# Mutating a nanobody against a Mesorhizobium HNH endonuclease

Target, an HNH endonuclease from Mesorhizobium (possibly a single domain): MPDTGGRRKRGSEWKLSNAHEVRQLVRVQCGLCNVRRWYQPGDLKEIFGDIEAELVGSKMSCERCGKHEFMHVETQNPTARERQGIRVRRLAEIRVIRRVLWRDED

Starting nanobody (VHH): QVQLVESGGGLVQAEGSLRLSCLVSGDLFRTAVLGWYRQAPGKQREFVARIFHDGRTRYADSVRGRFTISKDNSKKTLYLQMGSLQPEDTAVYYCRLVSIEDYWGQGTQVTVSS

The two are predicted to dock like this:
């Protein structure tokens, strides 16, 4: 049973798939700039794999300062009323760019 | 690129202590999230401890109070001080560096005899 009260340290091992299964959102906030974004765990999982949720900040750069080491992550299940004030940033597309590298034969 | 090399594993008696080290090459050591994971035979790799760039630490419930993660930025070395060791702590211990990409060490064997 997940415990959102913080008595157990499940947050350290809490994966994006766990957050997705219980319908949480992931809040990522830059500790320097206070820029805050909300994400779906499933979208983040598609991008980064099924990593521990608190590690998502290490994978993202702040859109204001460009740094990634100050990104704080929380998983939350906001109420319906709270969700009315939340704009969730959704994954639109993952683009794959082919690059051609050449070498001379020995 | 980034390479991680664990050391300090070995055979130790129950209730004993051991200190693992992970030497990290490259420039990411100071700013990355660093951690230890372990894998016992026939089990999945599991989280042990994590340290963030700002010094915050996290521990699995099974090791809290017995293990201490720390790092030395000048030596680019991550440590895991393991105390009150029990046979169930027997595993290969891996260090991990998490930044935009993930890097893993090759592992060091820890064996705790009863």
């Amino acid at each position: 049973m997940p415990d959102t009260g913080g008595r157990r340290k499940r947050g350290s091992e809490w994966k994006l798939s766990n957050a997705h299964e219980v319908r949480q959102l992931v809040r990522v906030q830059c500790g320097l700039c206070n820029v805050r974004r909300w994400y779906q765990p499933g979208d983040l999982k598609e991008i980064f794999g099924d990593i521990e949720a608190e590690l998502v900040g290490s994978k993202m750069s702040c859109e204001r300062c460009g740094k990634h080491e100050f990104m704080h992550v929380e998983t939350q299940n906001p109420t319906a009323r709270e969700r009315q004030g939340i704009r969730v940033r959704r994954l639109a597309e993952i683009r794959v760019i082919r690059r051609v590298l050449w070498r001379d034969e020995d | 690129q980034v390479q991680l090399v664990e050391s300090g594993g070995g055979l130790v008696q129950a209730e004993g202590s051991l200190r693992l080290s992970c030497l990290v090459s490259g420039d990411l050591f100071r700013t990355a999230v660093l951690g230890w994971y372990r894998q016992a035979p026939g089990k999945q790799r599991e989280f042990v401890a994590r340290i963030f760039h700002d010094g915050r630490t996290r521990y699995a419930d099974s090791v809290r109070g017995r293990f201490t993660i720390s790092k030395d930025n000048s030596k680019k070395t991550l440590y895991l001080q393991m105390g009150s060791l029990q046979p169930e702590d027997t595993a290969v211990y891996y260090c991990r560096l998490v930044s935009i990409e993930d890097y893993w060490g090759q592992g060091t064997q820890v064996t705790v005899s009863s």

The target site combines an acidic pair, Glu52 and Glu54, with hydrophobic Leu55, basic Lys59 and a loop carrying His68, Glu69 and Phe70. The starting binder meets the acidic pair with Arg50, Arg58 and Arg96, Leu55 with Val33 and Val98, and Lys59 with CDR3, its third binding loop.

All structures and binding effects here are a prediction model's presumably reasonable guesses, not measurements. Numbering runs sequentially along each chain rather than by an antibody scheme. Each step mutates the working design, the best binder so far, and is compared with it.

## Step 1: Arg50His + Arg58Tyr

What happens when two CDR2 arginines become aromatic?

Prediction: The variant scores far below the starting design.

Both arginines form salt bridges with target Glu54. Arg50 also pairs with target Glu52 and hydrogen-bonds to the Ser12 backbone. No reliable pose emerges for the variant, plausibly because largely neutral rings cannot balance the acidic pair.

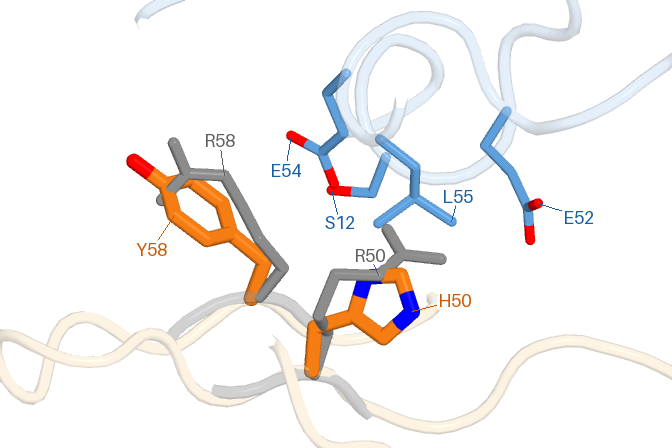
Arg50His + Arg58Tyr on the earlier pose, with old side chains gray, new ones orange, and target Ser12, Glu52, Glu54 and Leu55 blue. Dashes in these pictures mark polar contacts in a single prediction; the text follows the consensus of the predictions, so the two can differ.

## Step 2: Ile100Trp

How does a large ring fare in CDR3?

Prediction: The predicted effect is about neutral, and Ile100 stays.

Isoleucine rests against target Lys59 and hydrogen-bonds to it through the backbone. Tryptophan leans on target His68 instead, apparently an even trade.

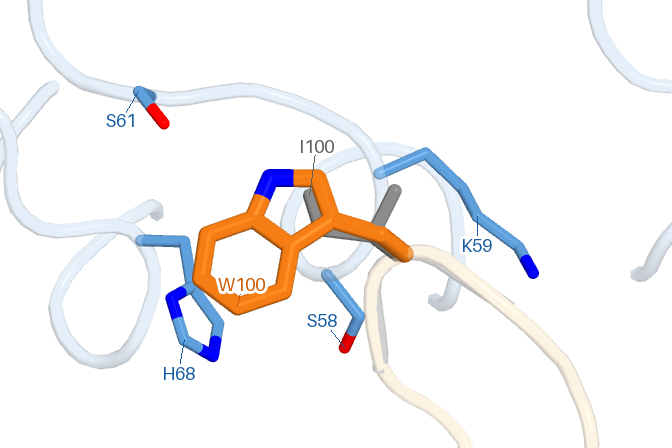
Ile100Trp with target Lys59 and His68.

## Step 3: Tyr59Asp + Ser99Arg + Asp102Glu

What follows from adding two charges and lengthening an acid?

Prediction: This binder is predicted to bind much worse.

Originally, Tyr59 grazes target Lys9, Ser99 hydrogen-bonds to target Lys59 and His68, and Asp102 pairs with that same Lys59. The variant cannot be placed confidently. Arg99 might repel the lysine, but no mutation is isolated here.

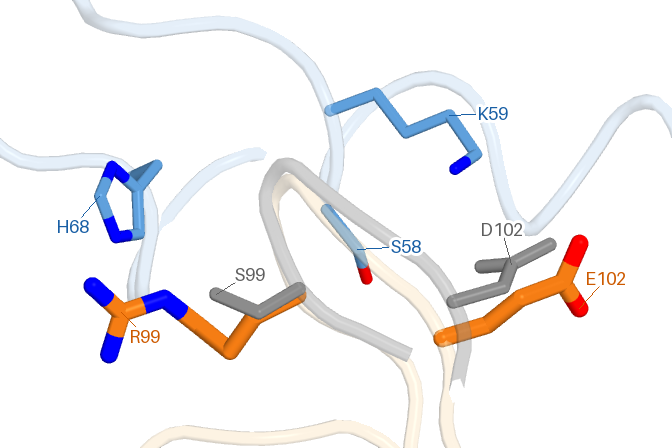
Ser99Arg + Asp102Glu with target Ser58, Lys59 and His68.

## Step 4: Thr31Ile

Does a hydrophobic side chain here change anything?

Prediction: It scores about level with the working design and is not kept.

Both CDR1 residues lie against target Glu69, suggesting that the threonine hydroxyl adds little.

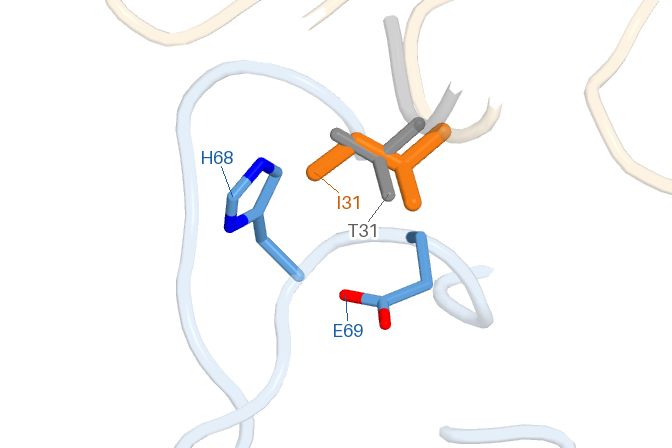
Thr31Ile beside target His68 and Glu69.

## Step 5: Val33Asn

What does an amide do in place of this CDR1 valine?

Prediction: The predicted effect is strongly negative.

Valine makes a hydrophobic contact with target Leu55. With asparagine the pose becomes uncertain, perhaps because a polar amide is a poor partner for leucine.

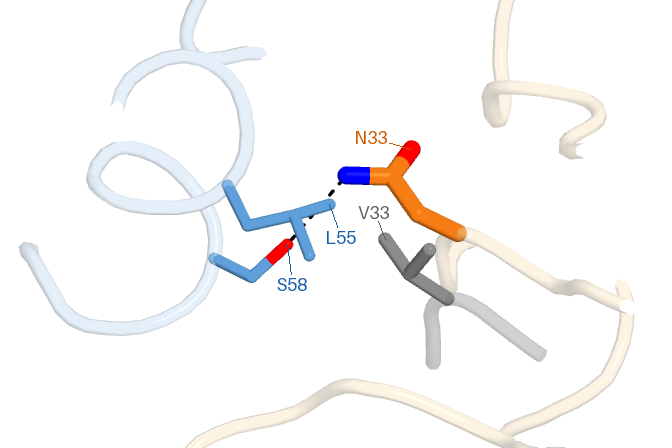
Val33Asn near target Leu55 and Ser58.

## Step 6: His53Tyr

How do two rings compare in CDR2?

Prediction: They are predicted to bind about equally, so His53 remains.

Histidine contacts target Glu69 and Phe70, whereas tyrosine keeps only Phe70. Binder Ile100 picks up target His68, which may compensate.

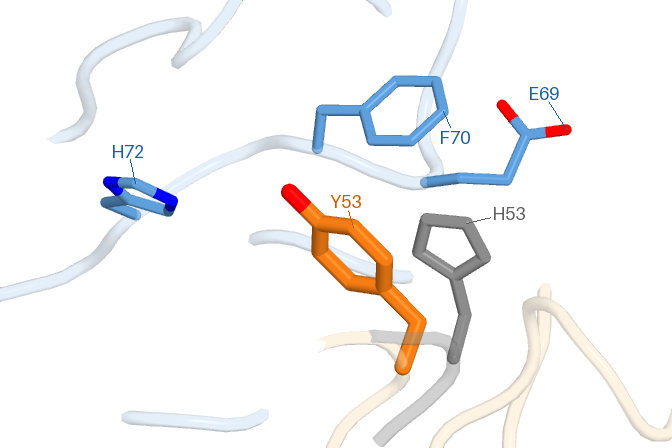
His53Tyr with target Glu69, Phe70 and His72.

## Step 7: Thr31Ser + Val33Thr + His53Leu

What comes of altering CDR1 and CDR2 together?

Prediction: The variant scores above the working design and replaces it.

Position 31 trades contact with target Glu69 for a backbone hydrogen bond to His68. Position 33 trades target Leu55 for a hydrogen bond to Ser58; unlike asparagine, threonine adds polarity while keeping valine's branched shape. Leu53 holds target Glu69 but leaves Phe70, which binder Asp54 now contacts while hydrogen-bonding to target His72. No single mutation can claim the gain.

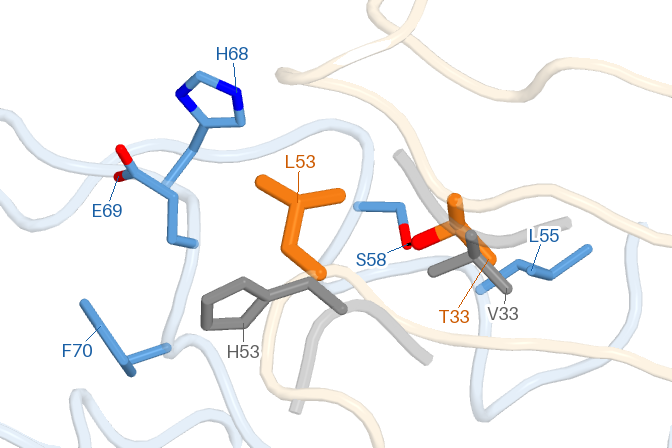
Val33Thr + His53Leu with target Leu55, Ser58, Glu69 and Phe70.

## Step 8: Arg50Glu + Asp54Ser + Ile100Arg

What if charges are reversed, removed and added at once?

Prediction: Binding is expected to be far worse.

Glu50 puts an acid where arginine paired with target Glu52 and Glu54, so repulsion is a likely factor. The replaced Asp54 also engaged target Phe70 and His72, and Ile100 engaged Lys59. With three changes and no dependable pose, the causes stay entangled.

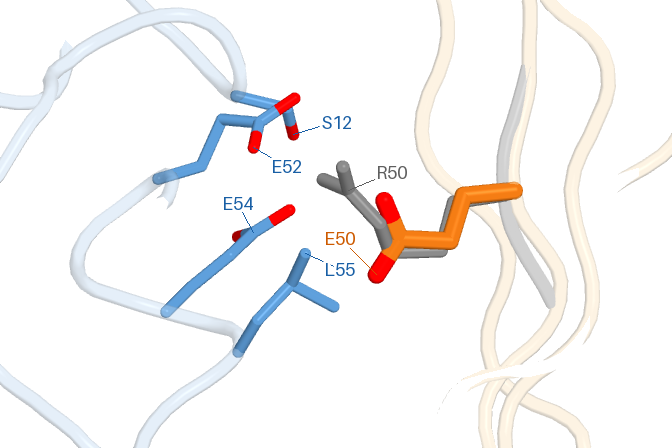
Arg50Glu laid onto the earlier pose, with target Glu52 and Glu54.

## Step 9: Phe52Pro

How does CDR2 respond to proline?

Prediction: The mutant scores far below the working design.

Binder Phe52 lies against target Glu54, while proline finds no lasting contact. Binder Asp54 also loses target Phe70 and His72, suggesting that proline's constrained backbone disturbs the loop.

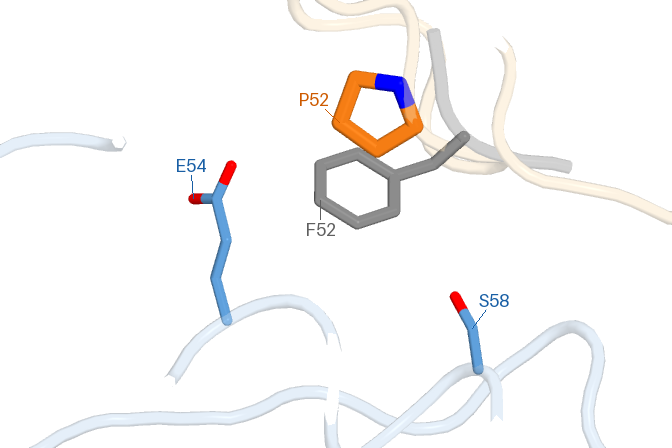
Phe52Pro near target Glu54 and Ser58.

## Step 10: Asp54Lys + Arg58Gln

What happens when a positive charge moves within CDR2?

Prediction: The predicted effect is large and negative.

Binder Asp54 contacts target Phe70 and His72, while Arg58 touches target Ser12 and pairs with Glu54. Glutamine cannot form that salt bridge, and lysine cannot accept hydrogen bonds as aspartate does. Either could explain why no convincing pose appears.

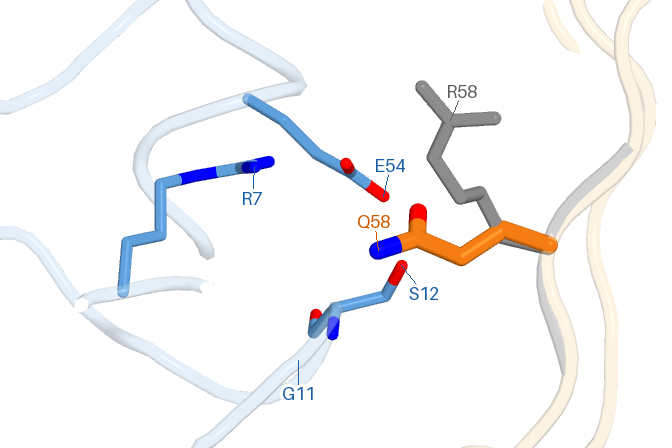
Arg58Gln overlaid on the earlier pose, with target Ser12 and Glu54.

## Step 11: Leu28Asp + Thr33Ile + Arg56Phe

How do one new acid and two new hydrophobic residues fare?

Prediction: The combination is predicted to bind much worse.

Ile33 touches target Leu55 and Ser58 but lacks threonine's hydrogen bond. Phe56 loses arginine's faint contact with target Met71 and His72, and position 28 has no steady contact either way. The pose shifts: binder Ser31 swaps target His68 for Glu69, and Asp54 loses both partners. The missing hydroxyl is one possible cause among several.

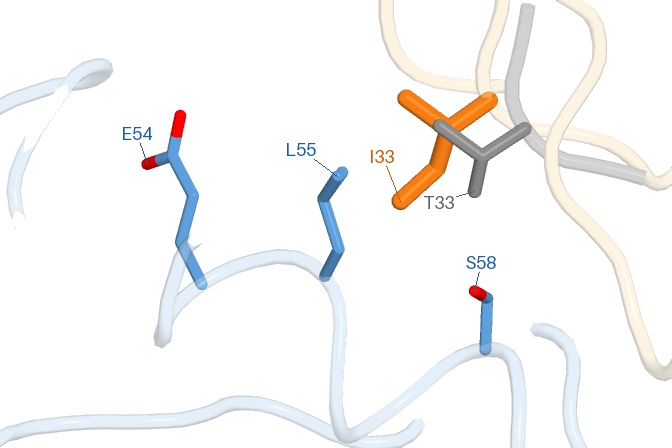
Thr33Ile with target Glu54, Leu55 and Ser58.

## Step 12: Phe52Glu + Arg56Ala

What does a more negative CDR2 do?

Prediction: It scores far below the working design.

An acid replaces the ring that lay against target Glu54, and alanine shortens a side chain that brushed target Met71 and His72. The variant's placement is unresolved, but repulsion from the acidic pair is a reasonable inference.

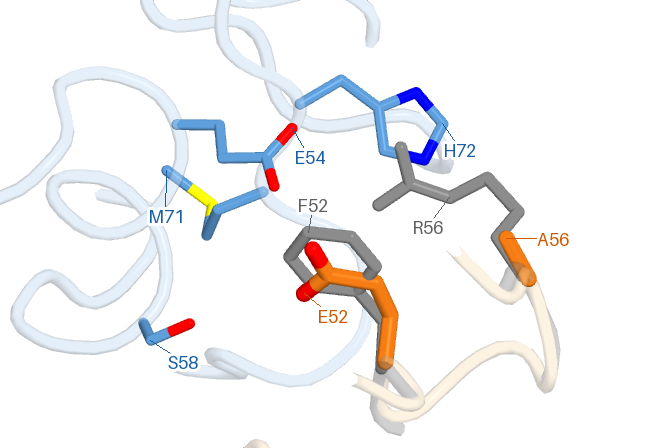
Phe52Glu + Arg56Ala on the earlier pose, with target Glu54, Met71 and His72.

## Step 13: Asp54Ser + Arg56Phe

What if two opposite charges both become neutral?

Prediction: The predicted effect is negative.

Ser54 only grazes target Glu69, giving up aspartate's contacts with Phe70 and His72. Phe56 drops arginine's light touch on target Met71 and His72. Binder Leu53 gains target His68, apparently too little to compensate.

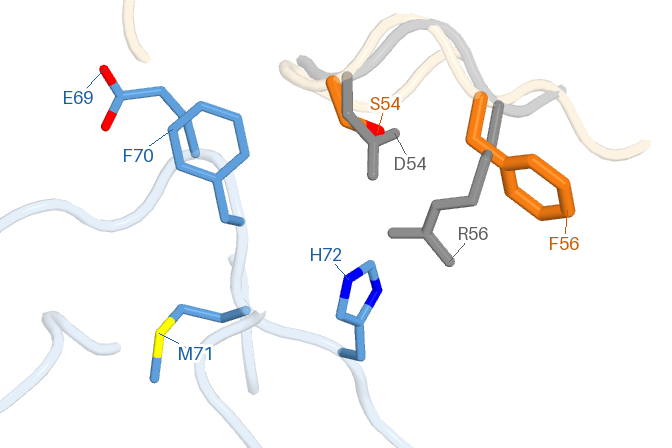
Asp54Ser + Arg56Phe with target Glu69, Phe70, Met71 and His72.

## Step 14: Glu101Ile

How does isoleucine compare with this CDR3 acid?

Prediction: The mutant is predicted to bind far worse.

Glu101 makes only marginal contact with target Lys59, yet its replacement leaves no trustworthy pose. Contacts do not explain so large an effect; longer-range attraction or loop shape might.

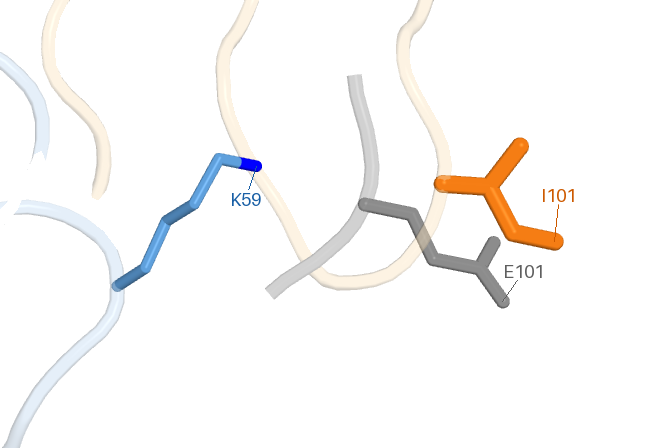
Glu101Ile placed on the earlier pose beside target Lys59.

## Step 15: Ala32Gly + Ser99Gly

What do glycines do in CDR1 and CDR3?

Prediction: The predicted effect is positive, and both join the working design.

Position 32 has no steady target contact before or after, and Gly99 keeps the backbone hydrogen bond to target Lys59. Elsewhere, Thr33 gains target Leu55, Leu53 gains target His68, and Phe47 gains a backbone hydrogen bond to target Glu13. Ser31 loses its bond to His68, and Tyr37 its packing against target Glu52. Added flexibility at either position may let the loops settle differently.

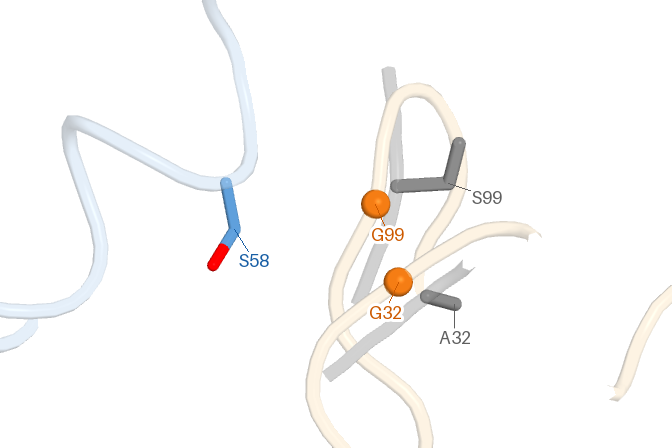
Ala32Gly + Ser99Gly with target Ser58.

## Step 16: Leu53Phe

What happens when a ring returns to position 53?

Prediction: The variant scores far below the working design.

Leucine contacts target His68 and Glu69; phenylalanine takes Glu69 and Phe70. Binder Asp54 loses target Phe70 and His72, and Phe47 loses its bond to Glu13. Histidine and tyrosine also sat against Phe70, so rings here may compete with Asp54.

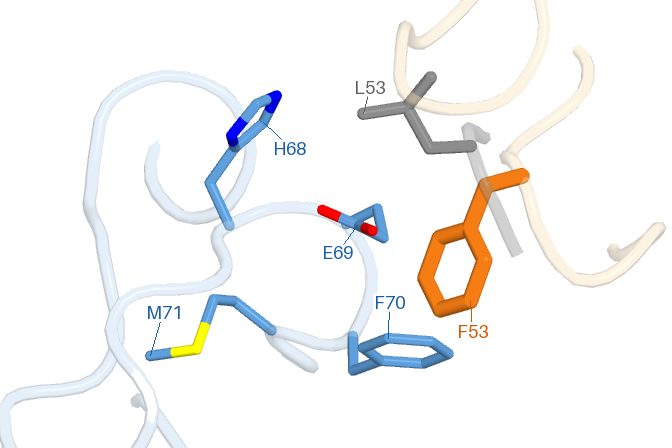
Leu53Phe with target His68, Glu69 and Phe70.

## Step 17: Ser31Gly + Arg50Asn

How do two shorter side chains fare?

Prediction: The predicted effect is strongly negative.

Position 31 skims target His68 either way. Asn50 only brushes target Glu52 and Leu55, both of arginine's salt bridges disappear, and the binder shifts. The lost charge is the likelier cause, though it is not tested alone.

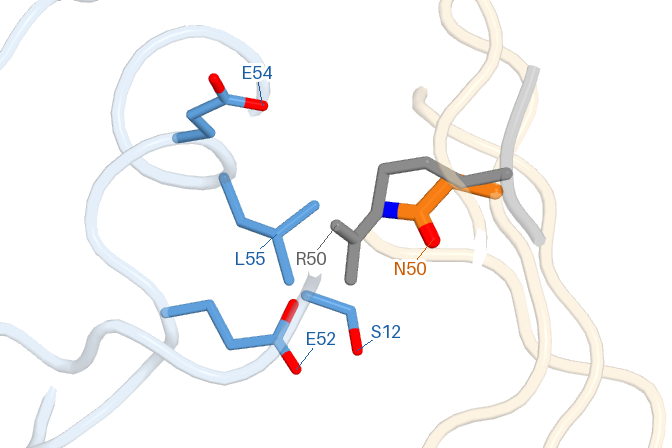
Arg50Asn with target Glu52, Glu54 and Leu55.

## Step 18: Gly99Phe

What does bulk do at this CDR3 position?

Prediction: The mutant is predicted to bind worse.

Phe99 retains the backbone bond to target Lys59 and adds contact with His68, to which binder Ser31 bonds again. These gains do not explain the decline; the loop may prefer a small, flexible residue.

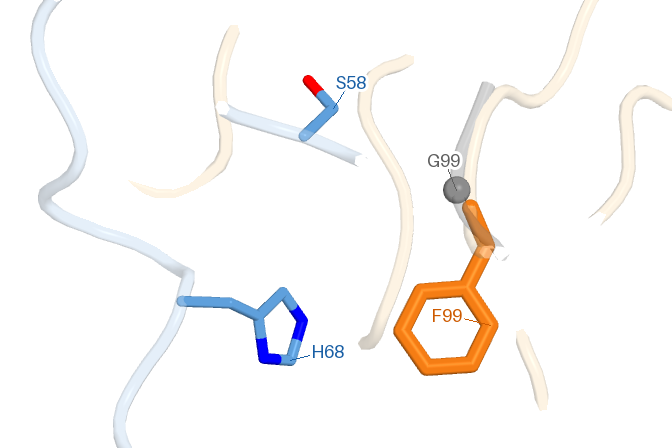
Gly99Phe near target Ser58 and His68.

## Step 19: Ser31Arg

What follows from a long, basic side chain in CDR1?

Prediction: It scores above the working design and is kept.

Like serine, arginine makes only glancing contact with target His68, while binder Tyr37 regains its packing against target Glu52. Contacts explain little here, although attraction to the target's acids is possible.

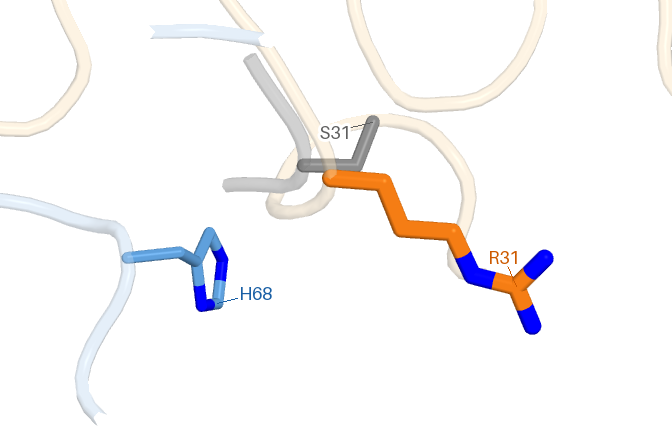
Ser31Arg beside target His68.

## The resulting design: Thr31Arg + Ala32Gly + Val33Thr + His53Leu + Ser99Gly

The best design comes from steps 7, 15 and 19. It scores far above the start, and its interface is predicted with confidence.

Final sequence: QVQLVESGGGLVQAEGSLRLSCLVSGDLFRRGTLGWYRQAPGKQREFVARIFLDGRTRYADSVRGRFTISKDNSKKTLYLQMGSLQPEDTAVYYCRLVGIEDYWGQGTQVTVSS

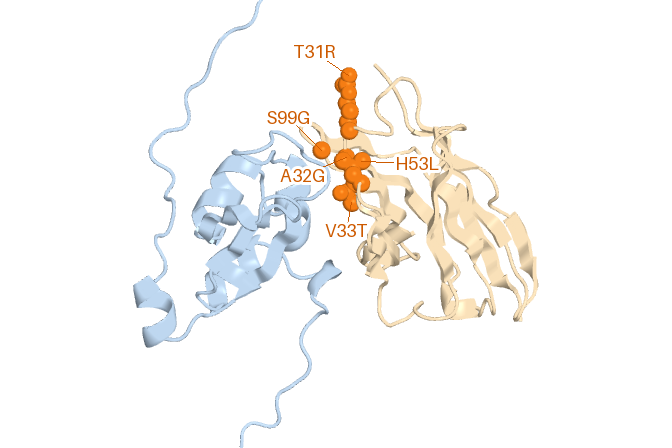
The final complex, with the target pale blue, the binder pale orange and side chains that differ from the start as orange spheres.

## What this target wants from a binder

The predictions favor positive charge facing target Glu52 and Glu54, supplied by binder Arg50, Arg58 and Arg96 and flanked by aromatic Tyr37 and Phe52. At target Leu55 and Ser58, they favor small branched side chains: Val98 for packing, and Thr33 for packing plus a hydrogen bond.

Along target His68 to His72, the preferred arrangement is aliphatic Leu53 beside hydrogen-bonding Asp54. Target Lys59 is met by the Gly99 backbone and acidic Asp102. Binder Arg31 and Glu101 are also favored despite little direct contact, and Gly32 is supported only alongside Gly99.

The predictions argue against asparagine at binder position 33, proline at 52, phenylalanine at 53 or 99, and isoleucine at 101. Every variant that replaces Arg50, Asp54 or Arg58 also scores lower, though each carries other mutations too.